The target is an RHS repeat protein from Brevibacillus.

Target sequence: MDKPFLSNNKAWTEQNQYNGFGNLVETTVNQSASTFGYDKLDRIRKETTPTREQTYTYDERGNRQSILTAKSPTIADSSYTYDALNRLKTYAKNGKESIYTYYSGELRASKEIDGKTTHYVYLNGNVIEELDDENNLQARNIWGNELLYRDDVKGEKQGYYYTNAHGDIVEIKDKAGQTLNKYEYDLWGNVESKQETMSNPSCMRVRCMMKNRA

Starting minibinder sequence: SLEEIRKILAKAIIGLPKAQNEVLDEVEENDDDIDPEDVKKLEKIFKSMKEALQKMHQKVVQKEFEEIMNQ

Co-folded model of the target and the binder:
Amino acid sequence: MDKPFLSNNKAWTEQNQYNGFGNLVETTVNQSASTFGYDKLDRIRKETTPTREQTYTYDERGNRQSILTAKSPTIADSSYTYDALNRLKTYAKNGKESIYTYYSGELRASKEIDGKTTHYVYLNGNVIEELDDENNLQARNIWGNELLYRDDVKGEKQGYYYTNAHGDIVEIKDKAGQTLNKYEYDLWGNVESKQETMSNPSCMRVRCMMKNRA
Amino acid sequence: SLEEIRKILAKAIIGLPKAQNEVLDEVEENDDDIDPEDVKKLEKIFKSMKEALQKMHQKVVQKEFEEIMNQ
């Protein structure tokens, strides 16, 4: 259950209303109102903002099947299908379709976008290789407790990862010690600045490869 | 070469989901003839094959990485 937060800044206001079942039905943030409708099973069915309306549909097993957007000419509908184990099989939006497969259990085995498939090989819940349909290596990762090294074969870069005491990546260097990527963080851990020469996916652990994520 | 061995092991690993699904499809078409406990055994066999191949693949990957570090 998500609760709106309060801010001590005078430029921020937030007001919430709930139905008799405790579900949020309206929130107003700085005079911008959003409303929420629910089905008989207390699942979100409709969200209305000043700029769009979104309707949510569900399959017979309770999985989200579609998000249909009205009153916005720029936001496309999205749709989802699931396999017999309720794992995301297809995701479609903006005329593009992603197709997913799985190893036994919950680990994503492949992702196909626009006819191009990436296959994932894991060790201990971490992606160690990414391969195409011709079994050509697209990327290889070497792990300790954190990611240590990535060979981005497609991008023709090899990077050594350096982290701060919090585990945040602060720099990626090549073999000669030259900086490929550099990141600076504010006091709250947000990226304050970045410099990227090498592709650096945000997370290649099992939790980022969850069965229900697009 | 280590590269060829790595590619063969990776191909075997990424091929396991397709092979398992093909076996399960045949079991479904013949479910009157198939003991459910044998289906559970097949799932364990596929899991064991995956784990064994992953261990071998990891050893090859580590050795290739060590050669990279020594050049």

All structures and changes in binding described here were computed, not measured in the laboratory.

## Variant 1: K7G/Q54T/F65Q/I68M

The first variant changed Lys7 in the binder's first helix and Gln54, Phe65 and Ile68 in its second. The starting design could not be placed reliably on the target, so none of these had known contacts. The combination was predicted to impair binding, and its placement was also uncertain. Glycine tends to destabilize helices, but its effect could not be separated from the other mutations.

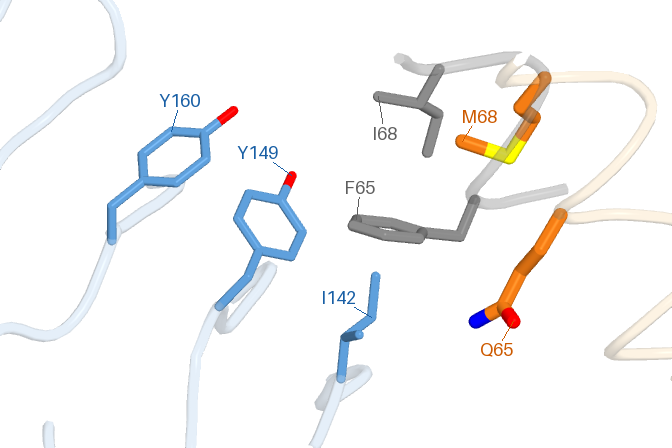
F65Q and I68M near target Ile142, Tyr149 and Tyr160, with old side chains in gray, new ones in orange and target residues in blue. Dashes in these pictures mark polar contacts in a single prediction; a bond that most other predictions lack is treated as absent in the text.

## Variant 2: R6Y/K7H

Two neighboring basic residues in helix 1, neither with an established partner, gave way to aromatic ones. The pair was predicted to impair binding relative to the start. Positive charge had been lost, but without a dependable model of the complex its role was unclear.

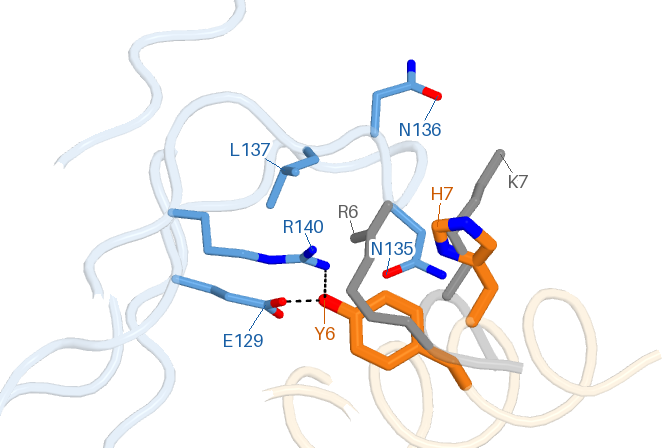
R6Y and K7H with target Glu129, Asn135 and Arg140.

## Variant 3: A10E

Ala10, a small helix 1 residue with no assigned contacts, became the larger, negatively charged glutamate. This mutation alone was predicted to impair binding. Size or charge could have been responsible, since no reliable binding mode emerged to distinguish them.

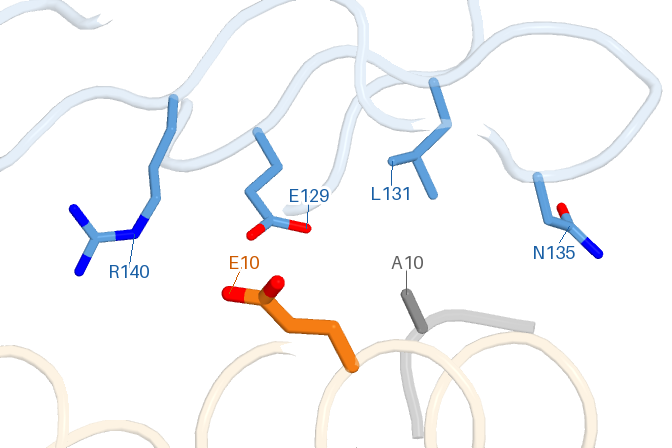
A10E with target Glu129, Leu131, Asn135 and Arg140.

## Variant 4: F65Y

F65Y added a hydroxyl group to a ring late in helix 2 whose contacts were unknown. Even this modest change was predicted to impair binding. The binder's position remained uncertain, leaving no structural explanation.

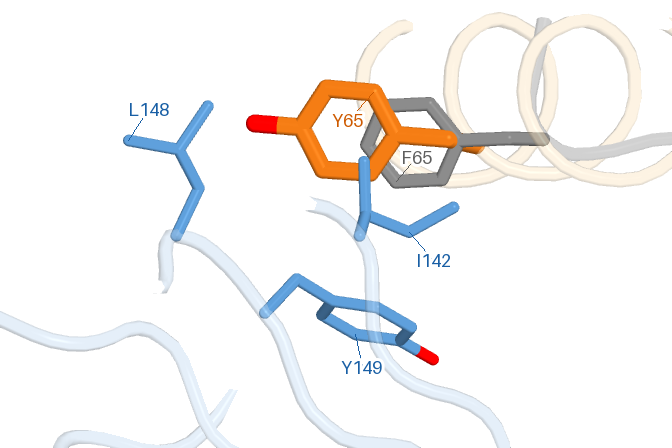
F65Y with target Ile142, Leu148 and Tyr149.

## Variant 5: R6Q/K11E/I14V/P17Y

Along helix 1, this variant neutralized Arg6, reversed the charge of Lys11, shortened Ile14 and replaced Pro17 with tyrosine. None had a defined partner on the target. The set was predicted to impair binding and again failed to dock convincingly, so no single mutation could be blamed.

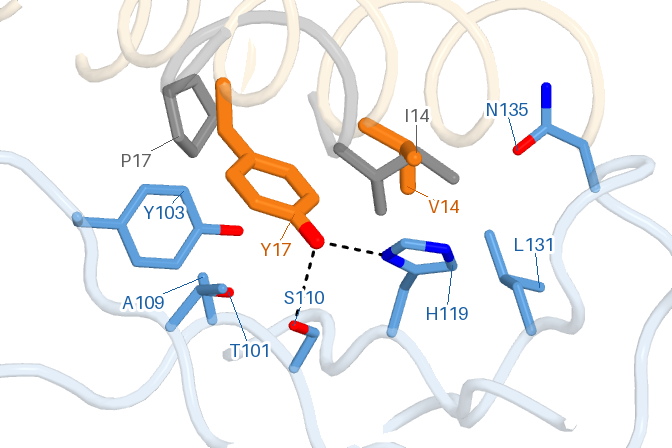
I14V and P17Y with target residues including Tyr103, His119 and Leu131.

## Variant 6: I13Q/F65M

Ile13 in helix 1 became polar, and Phe65 in helix 2 exchanged its ring for a flexible chain. Neither had established contacts. The prediction was that binding would be impaired. Reduced nonpolar surface was a possible cause, although the model was too uncertain to support it.

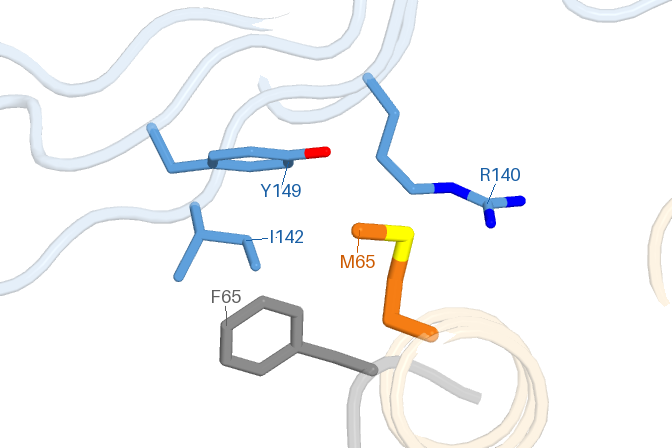
F65M with target Arg140, Ile142 and Tyr149.

## Variant 7: Q58E/E64D

In helix 2, where contacts were still undefined, Gln58 gained a negative charge and Glu64 was shortened. These mutations were predicted to impair binding. Aspartate suits helices less well than glutamate, but no trustworthy interface was available to point to a cause.

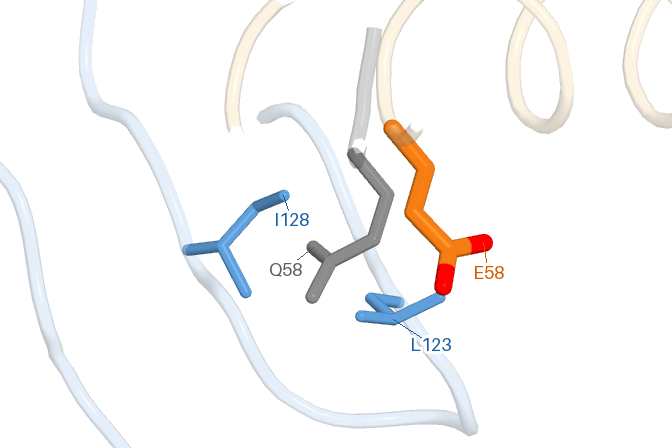
Q58E with target Leu123 and Ile128.

## Variant 8: R6W/V61K

A bulky tryptophan replaced Arg6 in helix 1, and a charged lysine replaced Val61 in helix 2. Neither original residue had a known partner. This variant was predicted to impair binding and lacked a reliable placement. The starting design remained the running best.

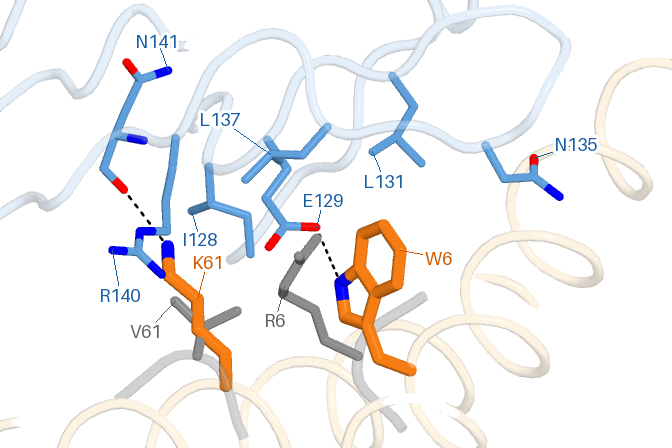
R6W and V61K with target residues including Ile128, Glu129 and Arg140.

## Variant 9: Q54S

Gln54 in helix 2, also without assigned contacts, was reduced to serine. The mutation was predicted to improve binding, and the variant became the running best.

The binder now had a defined position, in which Ser54 only grazed target Tyr122. So slight a contact hardly explained the gain. More plausibly, the short side chain let the helix settle against the target's strands. Threonine, also small, had been tried here only alongside other mutations and so offered no clean comparison.

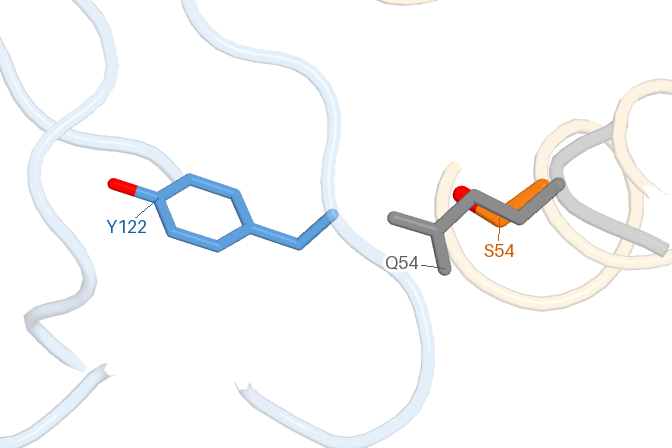
Q54S with target Tyr122.

## Variant 10: R6H/I14V

In the running best, binder Arg6 lay against target Glu129 and formed a salt bridge with it, despite the like charge of target Arg140 nearby. Binder Ile14 rested on target His119 and Leu131. Changing both helix 1 residues was predicted to impair binding severely.

The defined binding mode disappeared. Histidine is shorter than arginine and mostly uncharged at neutral pH, so it probably could not sustain the salt bridge. The smaller valine might also have contributed, as the two were not tested separately.

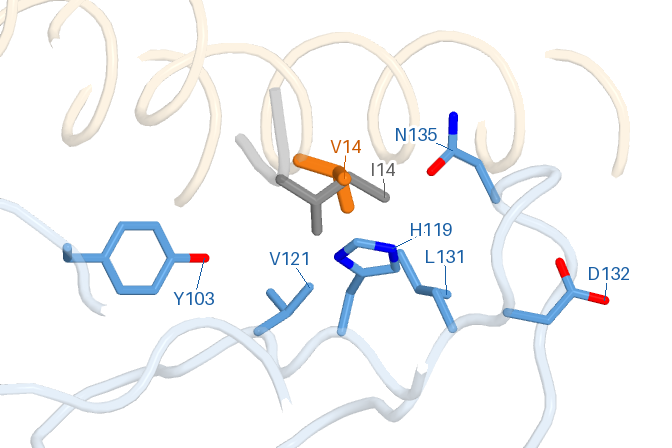
I14V with target residues including His119, Val121 and Leu131.

## Variant 11: E43R/F65W

Both mutations lay in helix 2. Glu43 used its backbone to hydrogen-bond with Ser104 in a target loop, while Phe65 nestled against target Ile142 and Tyr149. A large impairment of binding was predicted, and the binder could no longer be placed reliably.

A backbone hydrogen bond does not require a particular side chain, so any harm from the charge reversal was probably indirect. Tryptophan might instead have fitted poorly where phenylalanine had sat.

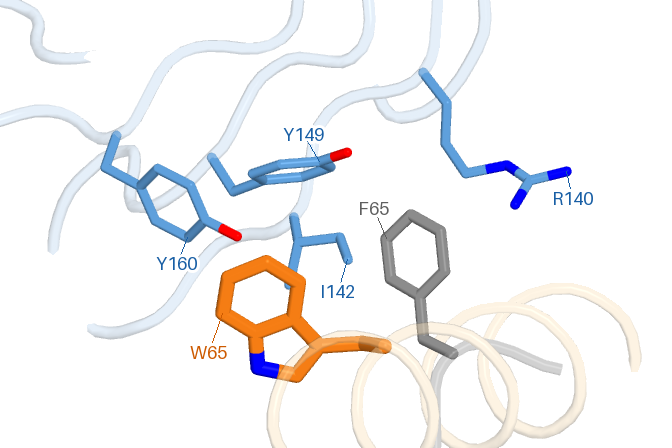
F65W with target Arg140, Ile142, Tyr149 and Tyr160.

## Variant 12: K11R/I13V/I14V/K50H

In helix 1, Lys11 lay against target Asn135, Ile13 against target Tyr103 and Val121, and Ile14 against target His119 and Leu131. From helix 2, Lys50 also met Tyr103. Together, the mutations were predicted to improve binding, and all four entered the running best.

Arg11 only brushed Asn135, Val13 retained both partners, Val14 kept His119 alone, and His50 lay against Tyr103. Elsewhere, binder His57 reached target Val121 and binder Gln58 reached target Ile128. Closer seating of helix 2 might have explained the gain, though no mutation could be credited individually. Valine was evidently tolerated at position 14 here, which cast more suspicion on R6H in variant 10.

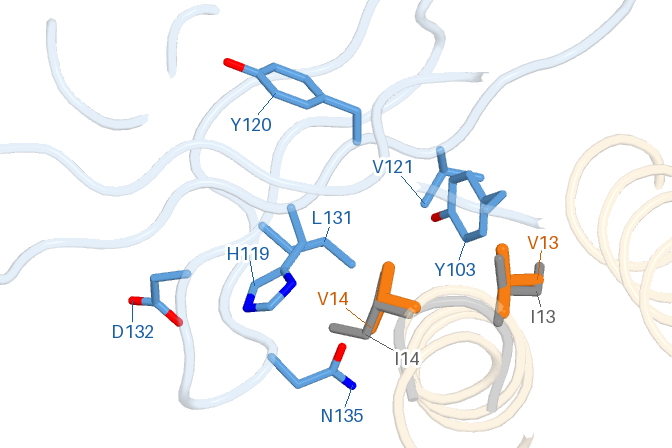
I13V and I14V with target residues including Tyr103, His119, Val121 and Leu131.

## Variant 13: D32E

Asp32, in the loop between the binder's helices, had no persistent contact with the target. Lengthening it to glutamate was predicted to impair binding sharply.

Glu32 made no lasting contact either. Binder Arg11 settled against target Asn135, while binder Gln58 lost target Ile128, small changes that did not account for the result. Aspartate often stabilizes turns, so the mutation might have disturbed the loop that positioned the helices.

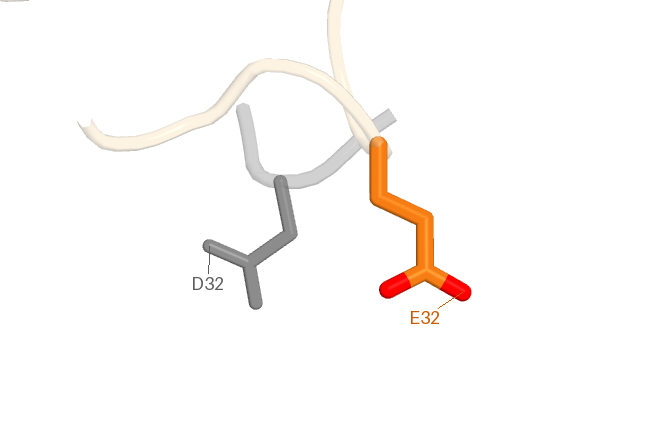
D32E, with the old binder overlaid on the new pose and no target residue near enough to show.

## Variant 14: V13I/H57L

V13I restored isoleucine at a helix 1 position that touched target Tyr103 and Val121. H57L replaced a helix 2 histidine that contacted target Val121 and Glu129 and hydrogen-bonded to the latter. The pair was predicted to improve binding greatly and was carried into the running best.

The binder shifted on the target. Ile13 kept only Tyr103, and Leu57 lay against target Leu123 and Ile128. Binder Glu3 gained a salt bridge with target Arg140, and binder Arg11 leaned on target Asn135 and hydrogen-bonded to its backbone. In exchange, binder Gln58 left Ile128, Glu64 lost its salt bridge with Arg140, and Phe65 left target Ile142.

Leucine is a natural match for two aliphatic side chains, and burying them might have outweighed the lost hydrogen bond. The gain, however, belonged to both mutations and the rearrangement that came with them.

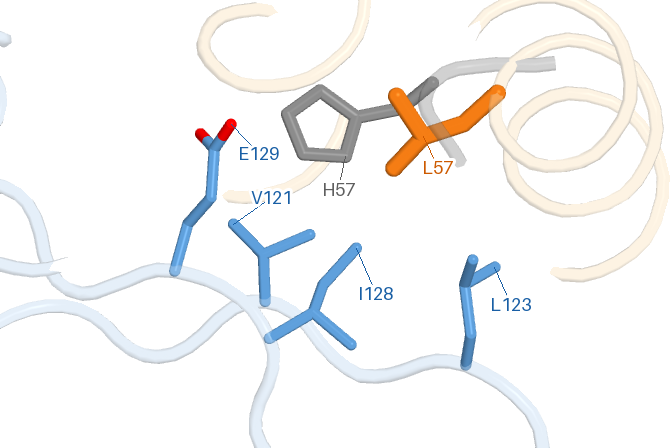
H57L with target Val121, Leu123, Ile128 and Glu129.

## Variant 15: G15E

Gly15 in helix 1 had no stable contact with the target. Glutamate in its place was predicted to impair binding substantially.

Glu15 found no lasting partner, yet the binder moved. Its Glu3 and Arg6 lost their interactions with target Arg140, and its Arg11 lost the hydrogen bond to the backbone of target Asn135. Binder Arg6 took up a bond to that backbone, Ser54 bonded to the backbone of target Tyr122, and Ile13 regained target Val121, apparently without compensating. The effect was probably indirect, perhaps through altered packing within the binder.

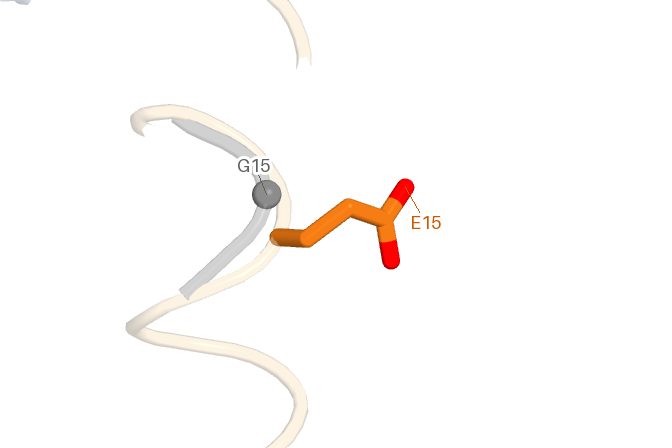
G15E, with no target residue close enough to be drawn.

## Variant 16: R6Q/V14F/P17S/E43L

Binder Arg6 formed a salt bridge with target Glu129 and lay along target Arg140. Val14 touched target His119 and Leu131, Pro17 rested on target Tyr103, and Glu43 contacted target Ser104, including through a backbone hydrogen bond. Replacing all four was predicted to impair binding heavily.

No reliable binding mode remained. Glutamine could not form a salt bridge, phenylalanine might have crowded a site that accepted valine, and serine offered less surface to the tyrosine ring. The share of each, and of E43L, was unresolved.

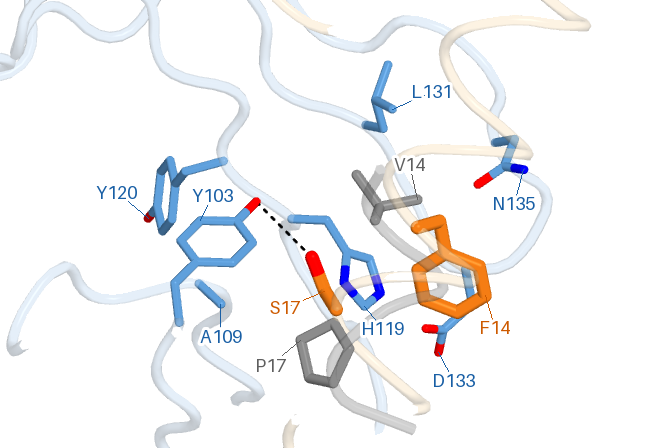
V14F and P17S with target residues including Tyr103, His119 and Leu131.

## What the target favored

Variant 14 was the best design overall. It carried K11R/I14V/K50H/Q54S/H57L, had a confidently modelled interface and was predicted to bind far better than the start.

Final sequence: SLEEIRKILARAIVGLPKAQNEVLDEVEENDDDIDPEDVKKLEKIFKSMHEALSKMLQKVVQKEFEEIMNQ

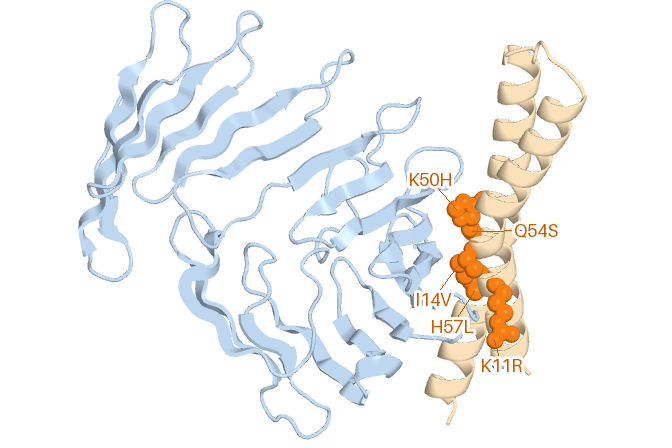
The final complex, with the target in pale blue, the binder in pale orange and side chains that differ from the start as orange spheres.

The predictions favored moderately sized nonpolar side chains against the target's strands: binder Val14 on target His119 and Leu131, and binder Leu57 on target Leu123 and Ile128, with Gln58 also touching Leu123. In the neighboring target loop, Tyr103 gathered the binder's Ile13, Pro17 and His50. A small serine was preferred to glutamine at binder position 54, the only gain traced to a single mutation.

Polar contacts completed the modelled interface. An acidic residue at binder position 3 paired with target Arg140, and arginine at position 6 paired with target Glu129. Binder Arg11 hydrogen-bonded to the backbone of target Asn135, while binder Gln20 and the backbone of Glu43 bonded to target Ser104.

The predictions argued against replacing binder Arg6, Glu43 or Phe65, or placing a large ring at position 14, although most of that evidence came from combined mutations and Phe65 lay outside the final interface. They also disfavored glutamate at binder positions 10, 15 and 32. At the last two, residues with no steady target contact still had a large effect on predicted binding.